The target is the CRISPR-associated endoribonuclease Cas2 from the PVC group (the sequence may be one domain of it).

Target sequence: MRRCYLVCYDIRDPKRLRRVHKVLKGYGEAWQLSVFFCVLQDIDRVRLQSELEEQMNLSEDQAVILDLGASEQEARKAATVIGHSLPEQYGGVVVV
Starting binder, a nanobody, with residues numbered sequentially along each chain: QVQLQESGGGLVQAGGSLRLSCAASGRTDSEVIFGWFRKAPGKEREFVAAIILKPDRTYYADSVKGRFAFSRDNAKNTVYLQMNSLKPEDTAVYYCVAIVLSEREDGGGGVKLYWGQGTQVTVSS

Backbone model:
């Protein structure tokens, strides 16, 4: 069963920030700078957490993973508050 | 910056109720997410609940859904976690977090995380 997650992170180093962003691009879509929306099965959520920890300096970086439930429709309502960033950087359609 | 102070923890018998409070002070602009996480001995810190403001939308971990209710008092700049039907496995230190989405840092992301000091909840069988 897939669940929706919001990943919010505060990375203090620009190089680590880029690496964390690259990890998250493989798992979901950016909604804002340092905020990703991910739809994941349990194993992939666990894998994501491990991969993030590998790129982070745990003494000064932080990330939180919020469980927005199994309904993608309900979870996506958060985008009306957080902002819905463009998922592609070329002339794609912006979904509101 | 933002300071968070939790209160309302304590010792309660299984089946009982507690209400946790998290009072925010300092600058908290729009686009803030408040959350509760908990840490039990020997376990990783886990997500409990989040509230995303304007309009208020609440989300819960499956283990607490239907028993816990997250709410906000705008006038007091305070969020609450009403915990009902408590179980021994709910025993933990509960932490409030404020996730501020529009802050910028030198070379960092646009997100800033602020944590409270934690409040102990102990549920006896």
């Amino acid at each position: 069963m897939r669940r929706c997650y919001l990943v919010c992170y505060d990375i203090r180093d620009p190089k680590r920030l880029r690496r964390v962003h690259k990890v998250l691009k493989g798992y979901g879509e950016a909604w804002q700078l340092s905020v990703f929306f991910c739809v994941l099965q349990d194993i992939d959520r666990v894998r994501l957490q491990s991969e993030l920890e590998e790129q982070m300096n745990l003494s000064e970086d932080q990330a939180v993973i919020l469980d927005l439930g199994a309904s993608e429709q309900e979870a996506r309502k958060a985008a009306t508050v957080i902002g819905h960033s463009l998922p592609e950087q070329y002339g794609g359609v912006v979904v509101v | 910056q933002v300071q968070l102070q939790e209160s309302g923890g304590g010792l309660v018998q299984a089946g009982g109720s507690l209400r946790l409070s998290c009072a925010a002070s300092g600058r908290t602009d729009s686009e803030v997410i408040f959350g509760w996480f908990r840490k039990a001995p020997g376990k990783e810190r886990e997500f409990v609940a989040a509230i995303i403001l304007k309009p208020d939308r609440t989300y819960y971990a499956d283990s607490v859904k239907g028993r816990f209710a997250f709410s906000r008092d705008n006038a007091k700049n305070t969020v609450y976690l009403q915990m009902n039907s408590l179980k021994p496995e709910d025993t933990a230190v509960y932490y409030c977090v404020a996730i501020v989405l529009s802050e910028r840092e030198d070379g960092g992301g646009g997100v800033k995380l602020y944590w409270g000091q934690g409040t102990q909840v102990t549920v006896s069988s």

Everything said here about structure and binding is computed, not measured.

## Variant 1

Problem: The baseline is the starting nanobody. Late in CDR3, its L113 packs on the target's Q62 and V64. What does the substitution L113Y do?

Solution: It is predicted to bind far worse, so the baseline stands. The model settles on no trustworthy pose, which leaves no new contacts to read. One inference is that tyrosine's polar hydroxyl suits this spot poorly, where leucine offers only hydrocarbon.

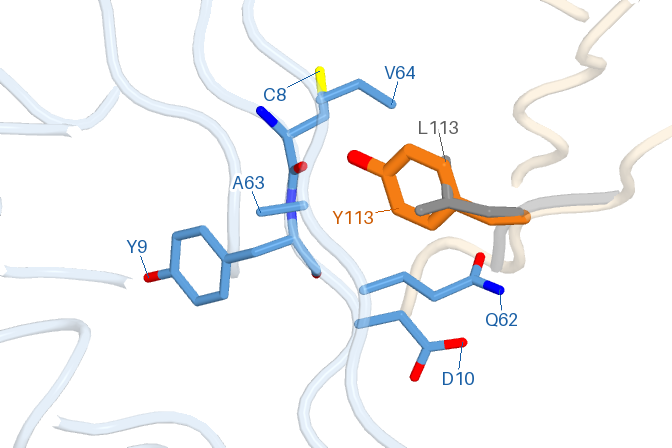
L113Y laid onto the earlier design's pose, with the old side chain gray, the new one orange and target residues C8, Y9, D10, Q62, A63 and V64 blue. Dashes in these pictures mark polar contacts in a single prediction; the discussion ignores those that don't recur across predictions.

## Variant 2

Problem: Three binder substitutions are made together: L53S+R57P in CDR2 and K112L in CDR3. Is this better than the baseline?

Solution: The calculation strongly disfavors it, and the baseline is kept. Again no reliable pose emerges. In the baseline, L53 only grazes the target's V81, R57 packs on K77 despite their like charges, and K112 forms a salt bridge with D10 while sitting near R12. Losing the charge pair with D10 may hurt, but the three substitutions cannot be separated.

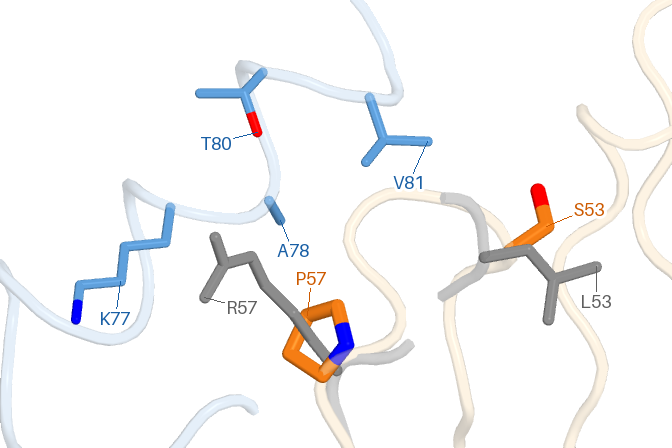
R57P and L53S laid onto the earlier design's pose, with target residues K77, A78, T80 and V81.

## Variant 3

Problem: The next variant changes only CDR3, with S102G+G107R+L113F. How does it compare?

Solution: It is predicted to improve binding and becomes the new baseline. F113 packs on the target's C8, Y9, D10, Q62 and V64, where leucine met only the last two. R107 hydrogen-bonds to the backbone of I11 and packs on L17, while G102 lies just within reach of Q32. In exchange, V111 no longer packs on Y9. The larger side chain at 113 plausibly helps by covering more surface, though R107 arrives with it and neither is isolated.

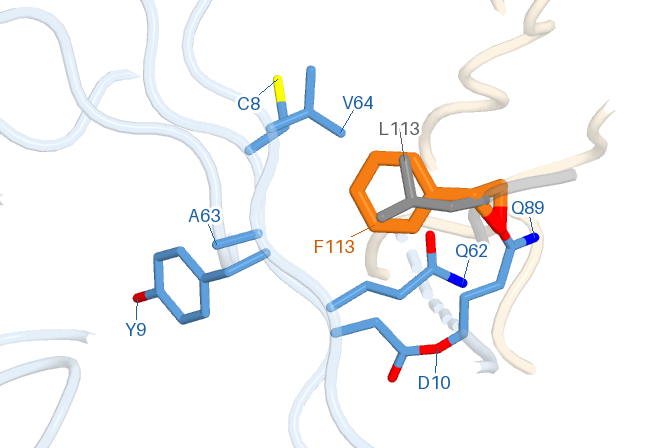
L113F, with target residues C8, Y9, D10, Q62, A63, V64 and Q89.

## Variant 4

Problem: E31N in CDR1, K54S in CDR2 and G108L in CDR3 are now combined. Does the prediction move?

Solution: Computed binding is essentially unchanged, so the baseline is retained. E31 packs on the target's I82, whereas N31 merely brushes V81. Residue 54 has the same faint contact with V81 as lysine or serine, and residue 108 has no steady partner either way. These positions seem to lie at the margin of the interface, where side chains matter little.

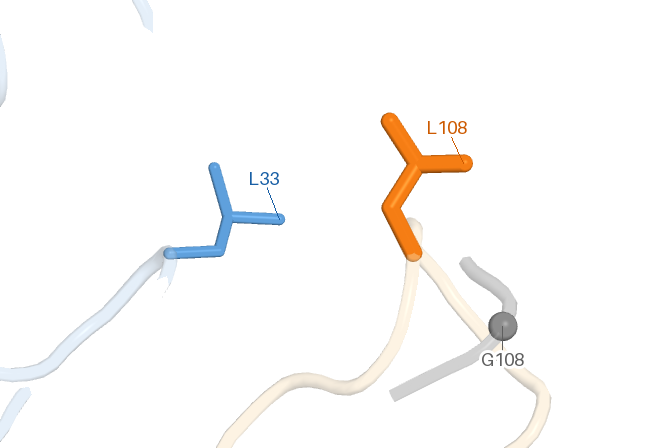
G108L, with target residue L33.

## Variant 5

Problem: Y59N in CDR2 joins R104H+G109D+Y114F in CDR3. What follows?

Solution: Predicted affinity decreases greatly; the baseline stays. The pose shifts. Y59 packs on the target's L68 and hydrogen-bonds to the backbone of E74, while N59 keeps only a hydrogen bond, now to the backbone of D67. R104 has a salt bridge with D10 that H104 lacks. Residue 109 stays at the edge of L33, and residue 114 touches nothing steadily in either form. Losing an aromatic ring and a charge pair could both contribute, and the variant does not say which matters more.

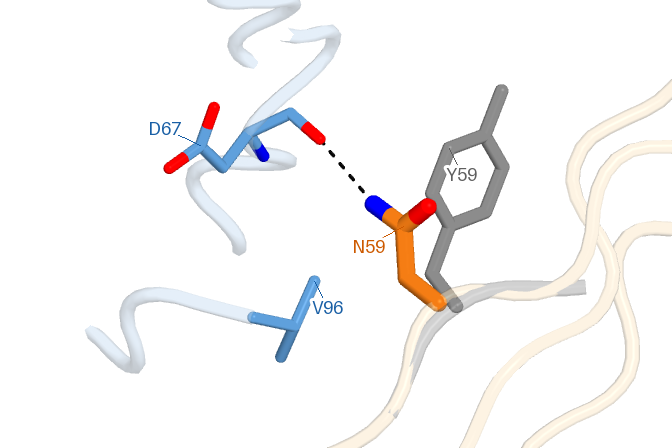
Y59N, with the old binder laid onto the new pose and target residues D67 and V96.

## Variant 6

Problem: A single CDR3 substitution, L101Y, is tried. Can the larger aromatic residue replace leucine?

Solution: Not according to the calculation, which disfavors it heavily and leaves the baseline in place. L101 packs on the target's Q32 and I82; Y101 packs on V35 and I82, so local contact survives. Elsewhere, Y59 loses its hydrogen bond to the backbone of E74, and V111 no longer packs on S34. Tyrosine's extra bulk may disturb these neighbors, but the contacts alone do not fully explain so large a drop.

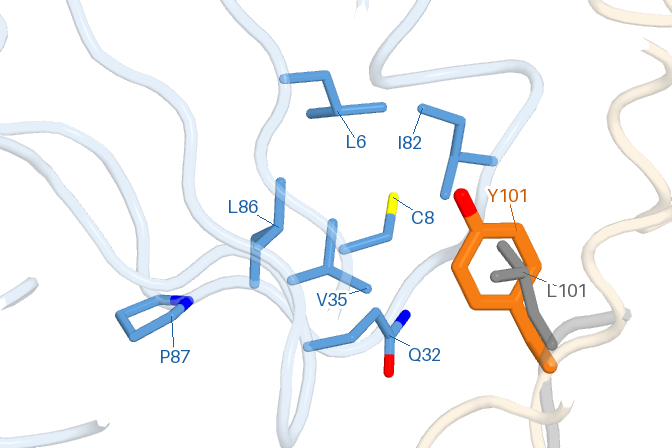
L101Y, with target residues L6, C8, Q32, V35, I82, L86 and P87.

## Variant 7

Problem: Position 113 is revisited alone, with F113I. Does giving up the ring cost anything?

Solution: Computed binding goes up, and this variant becomes the baseline. I113 still packs on the target's Y9, D10, Q62 and V64, giving up only C8, and its own backbone now hydrogen-bonds to Q62. R107 also gains packing on P14. Because the substitution is made alone, the gain belongs to it. The likely reason is that a smaller nonpolar side chain keeps most of the packing while leaving room for the backbone contact.

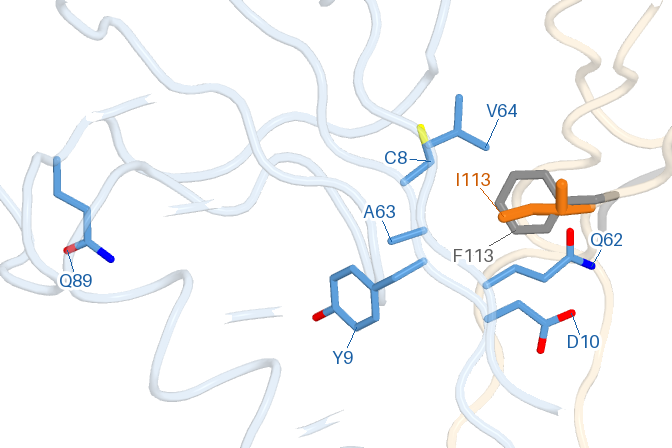
F113I, with target residues C8, Y9, D10, Q62, A63, V64 and Q89.

## Variant 8

Problem: L53M in CDR2 is combined with G109L+I113R in CDR3. What is the result?

Solution: This variant is predicted to bind far worse, and the baseline remains. No dependable pose is found. Residues 53 and 109 make only faint contacts in the baseline, with the target's V81 and L33, whereas I113 is well engaged. Putting a charged side chain where a nonpolar one packs on V64 is a plausible cause, though not an isolated one.

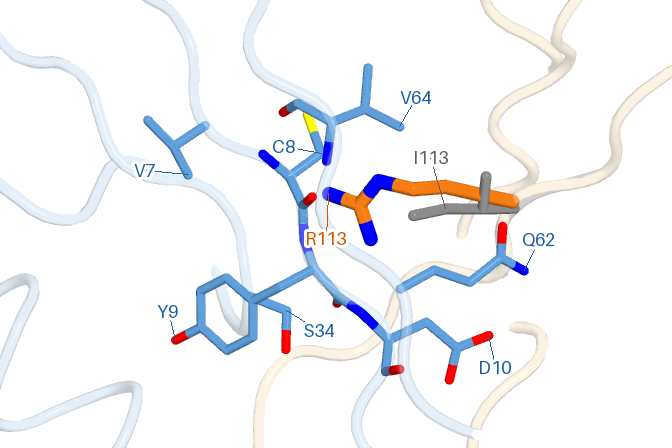
I113R laid onto the earlier design's pose, with target residues V7, C8, Y9, D10, S34, Q62 and V64.

## Variant 9

Problem: Now E31D in CDR1, I52F+K54R in CDR2 and E105Y in CDR3 are combined. Do they add up to a gain?

Solution: Predicted affinity holds level, so the baseline does not change. Yet the contacts differ. I52 packs only on the target's V81, while F52 spreads over L6, L66, L68, A78, V81 and I82. D31 hydrogen-bonds to H84, and Y59 adds packing on A78. Residue 54 still grazes V81, and residue 105 has no steady partner. Against this, R107 loses its hydrogen bond to the backbone of R12 and its packing on P14. Why the broader contact brings no predicted gain is not clear from the contacts.

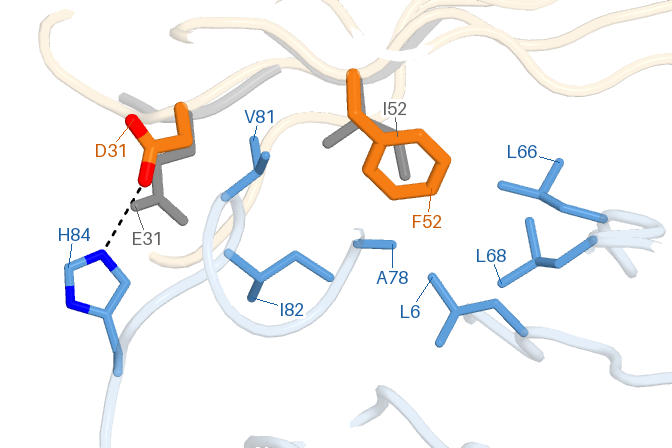
I52F and E31D, with target residues L6, L66, L68, A78, V81, I82 and H84.

## Variant 10

Problem: Three CDR3 substitutions, I99V+E105F+R107G, are made at once. Is the loop tolerant?

Solution: Binding is predicted to be severely impaired, and the baseline is kept. I99 packs on the target's C8, V64 and L66; the smaller V99 reaches only C8. G107 gives up arginine's contacts with R12 and P14, and F105 finds no partner. New packing of I52 on A78 and I113 on A63 does not compensate. Lost nonpolar cover at 99 is a reasonable suspect, but R107G accompanies it.

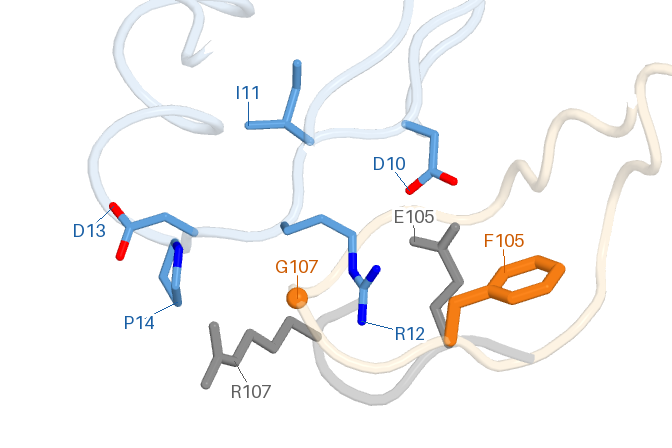
R107G and E105F, with target residues D10, I11, R12, D13 and P14.

## Variant 11

Problem: K54S in CDR2 is paired with G102Y+G108D+G110F in CDR3. Do the larger loop residues find something to hold?

Solution: The calculation sees no real difference, and the baseline stays. Y102 and S54 have no steady contact with the target, D108 just reaches L33, and F110 skims S34. A50 gains packing on L66, but R107 loses R12 and P14, and I113 loses D10. Added size seems to bring little where the side chain has no surface to cover.

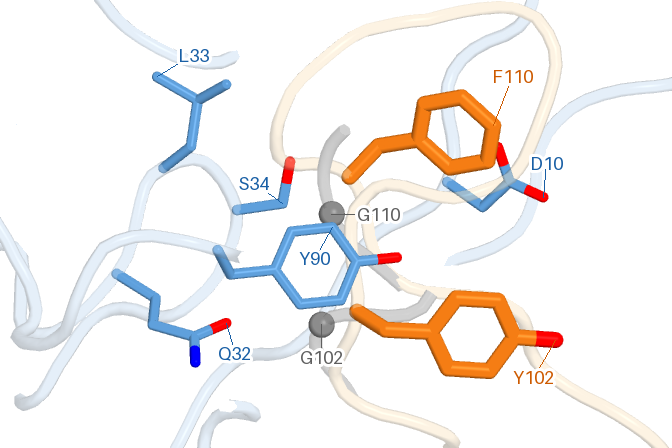
G110F and G102Y, with target residues D10, Q32, L33, S34 and Y90.

## Variant 12

Problem: K54V+Y59W in CDR2 come with G102Y+E105K in CDR3. Can tryptophan stand in for Y59?

Solution: This variant is predicted to bind worse, so the baseline holds. W59 packs on the target's L68 and A78 but lacks tyrosine's hydrogen bond to the backbone of E74. V54 packs on V96 and Y102 on Q32 and V94, while K105 touches nothing steadily. R107 again loses R12 and P14. The missing polar contact at 59 may outweigh the added packing, but the mixture leaves this open.

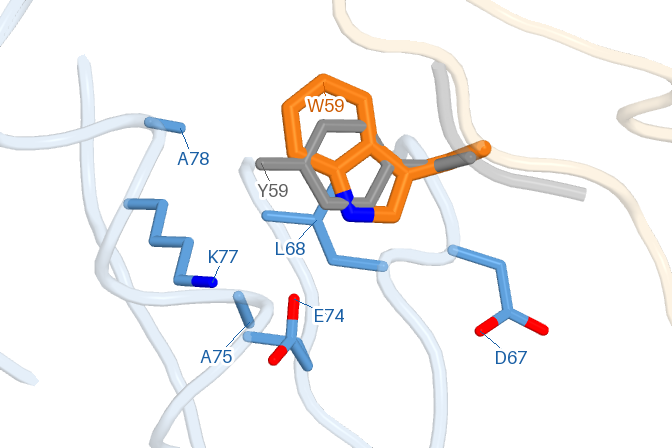
Y59W, with target residues D67, L68, E74, A75, K77 and A78.

## Variant 13

Problem: K54I+R57E in CDR2 are combined with L101Y+V111L in CDR3. What happens?

Solution: Predicted affinity falls sharply, and the baseline is unchanged. The model offers no pose worth reading. In the baseline, R57 packs on the target's K77 and hydrogen-bonds to its backbone, L101 packs on Q32 and I82, and V111 packs on S34. L101Y alone was strongly disfavored on an earlier baseline, so it is a likely contributor; the share of the others is unknown.

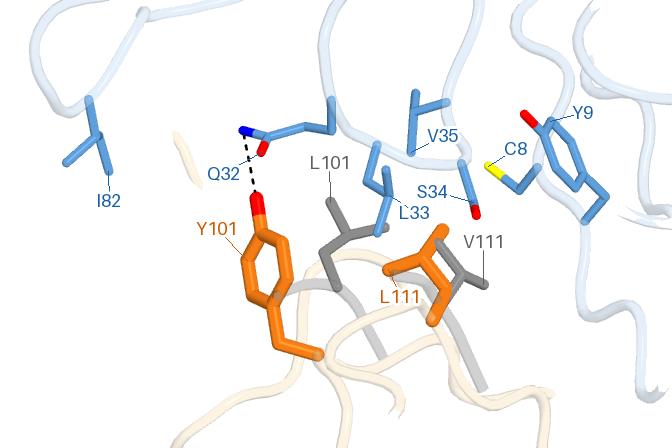
V111L and L101Y, with target residues C8, Y9, Q32, L33, S34, V35 and I82.

## Variant 14

Problem: Three charged side chains are trimmed together: E31D in CDR1, R57A in CDR2 and R107G in CDR3. Are they needed?

Solution: Computed binding stays about where it was, and so does the baseline. D31 loses the contact with the target's I82, A57 only skims V81, and G107 barely meets D13 and P14. Meanwhile A50 packs on L66, and both I52 and Y59 pack on A78. Removing R57 also removes a like charge near K77, which may help balance the lost contacts.

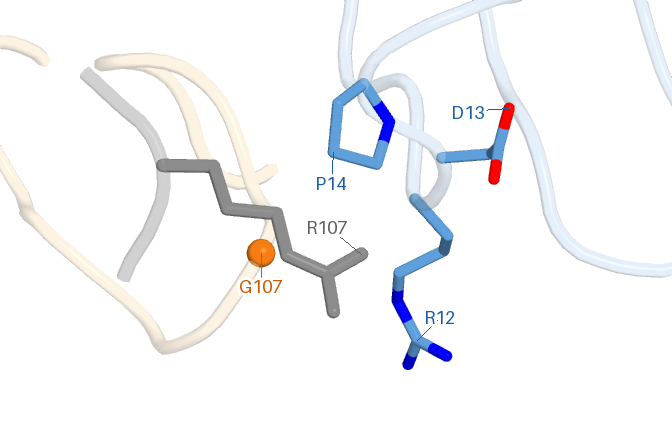
R107G, with target residues R12, D13 and P14.

## Variant 15

Problem: I52V in CDR2 is combined with G109K+I113V in CDR3. Do the two slightly smaller side chains serve as well?

Solution: The calculation disfavors this variant by a wide margin, and the baseline remains. No credible pose results. I52 packs on the target's V81, and I113 packs on Y9, D10, Q62 and V64. Valine offers less nonpolar surface at both places, which may weaken packing, but G109K adds a charge at the same time and blame cannot be assigned.

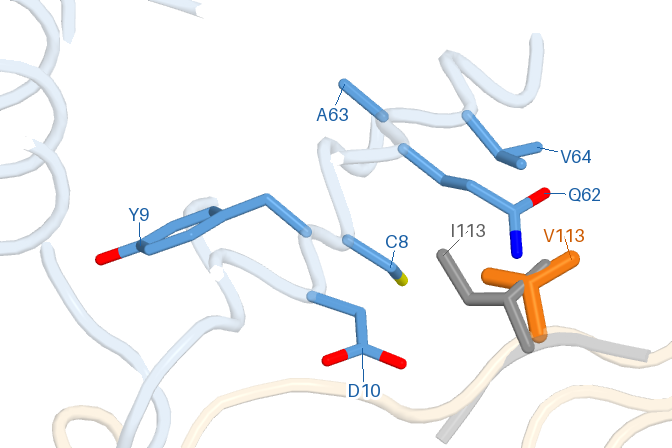
I113V laid onto the earlier design's pose, with target residues C8, Y9, D10, Q62, A63 and V64.

## Variant 16

Problem: E31S in CDR1, I52F+K54S in CDR2 and G109P in CDR3 are combined. How does this compare?

Solution: It is favored by the calculation and becomes the baseline. F52 again packs on the target's L6, L66, L68, A78, V81 and I82, and P109 packs on Y90, where glycine only grazed L33. Y59 adds A78. S31 has no steady contact, S54 still brushes V81, R107 loses P14 and I113 loses D10. Broad nonpolar cover from F52 probably helps, but I52F brought no gain in its earlier combination, so it cannot take the credit alone.

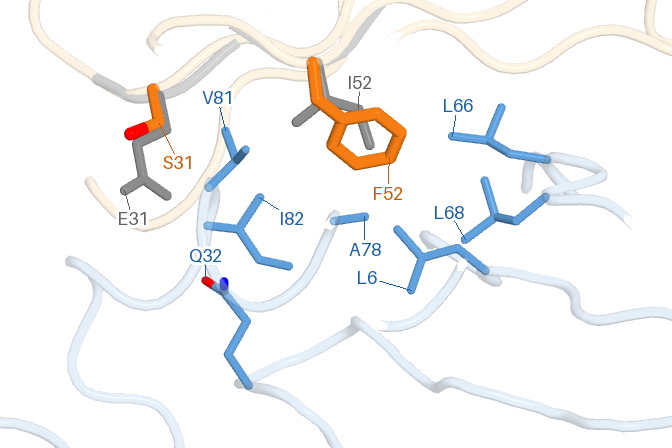
I52F and E31S, with target residues L6, Q32, L66, L68, A78, V81 and I82.

## Variant 17

Problem: I33E in CDR1 and Y59E in CDR2 join G108F+P109N in CDR3. Can acidic residues work here?

Solution: Predicted affinity drops far below the baseline, which is kept. The binder adopts a different pose. I33 had packed on the target's I82, and Y59 on L68, A75 and A78. Now E33 forms a salt bridge with R47, while E59 hydrogen-bonds to S50 but lies near the like-charged E53. N109 loses Y90, and F108 gains nothing steady. Acidic groups probably fit poorly against the original nonpolar surface.

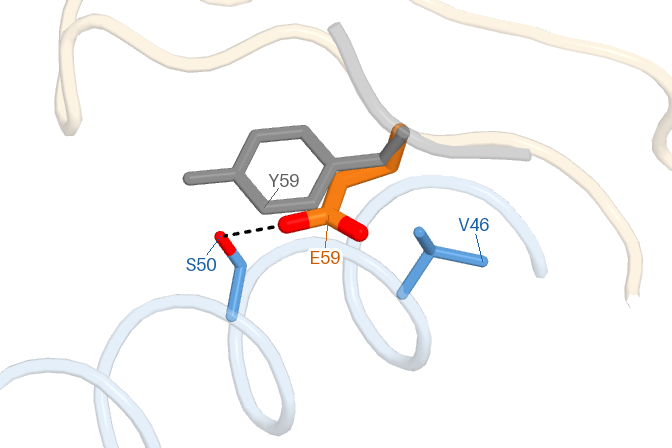
Y59E, with the old binder laid onto the new pose and target residues V46 and S50.

## Variant 18

Problem: F52I+L53I in CDR2 are combined with K112L+I113V in CDR3. Does the interface hold?

Solution: Binding is predicted to be far weaker, so the baseline stands. I52 packs only on the target's A78 and I82, and L112 loses the salt bridge with D10. V113 keeps its backbone hydrogen bond to Q62 and adds one to D10, and R107 forms a salt bridge with D10. Even so, P55, I99 and L101 lose packing on V81, L66 and I82 respectively. Reduced nonpolar cover and the missing lysine charge are both plausible causes.

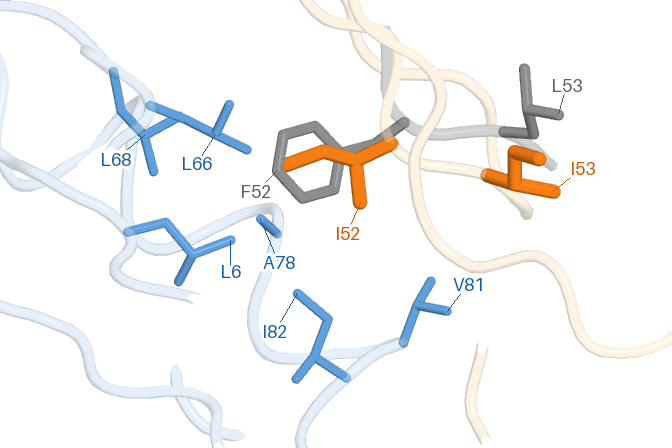
F52I and L53I, with target residues L6, L66, L68, A78, V81 and I82.

## The best design and its lessons

The overall best is variant 16, predicted to bind far better than the start. It carries E31S, I52F, K54S, S102G, G107R, G109P and L113I.

Final sequence: QVQLQESGGGLVQAGGSLRLSCAASGRTDSSVIFGWFRKAPGKEREFVAAIFLSPDRTYYADSVKGRFAFSRDNAKNTVYLQMNSLKPEDTAVYYCVAIVLGEREDRGPGVKIYWGQGTQVTVSS

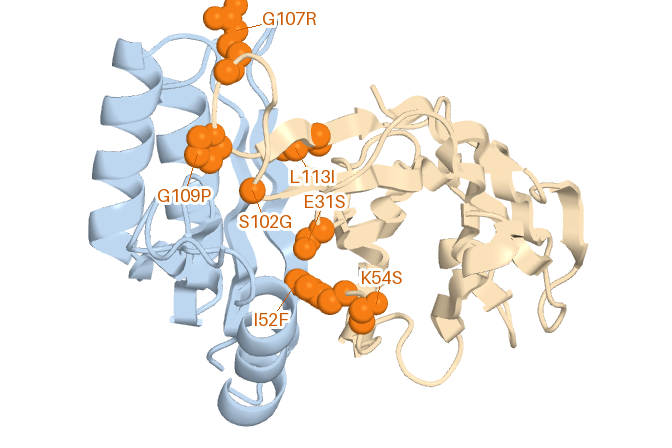
The whole final complex, target pale blue and binder pale orange, with the side chains that differ from the start as orange spheres.

The predictions favor a binder that covers the target's nonpolar surface around L6, V64, L66, L68, A78, V81 and I82, with a few polar contacts at its edges.

Position 113 carries the clearest lesson. Isoleucine beats phenylalanine there in a direct comparison, tyrosine alone fails, and arginine and valine fail in company. Position 101 wants leucine, since tyrosine alone is strongly disfavored. Position 52 appears to suit phenylalanine, whose benefit depends on its companions, and position 99 appears to suit isoleucine.

Tyrosine looks best at 59, where it joins packing to a hydrogen bond with the backbone of E74; asparagine, tryptophan and glutamate all came with losses, though never alone. Lysine at 112 pairs with D10, and both variants replacing it with leucine did far worse, again in company. Proline at 109 packs on Y90 and belongs to the best combination.

Positions 31, 54, 102 and 108 appear more forgiving. R57 and R107 seem dispensable in one combination, though other variants that changed them fared badly.

What to avoid, as far as these predictions go, is acidic side chains at 33 and 59, a charge or a tyrosine at 113, and trimming several nonpolar contacts at once.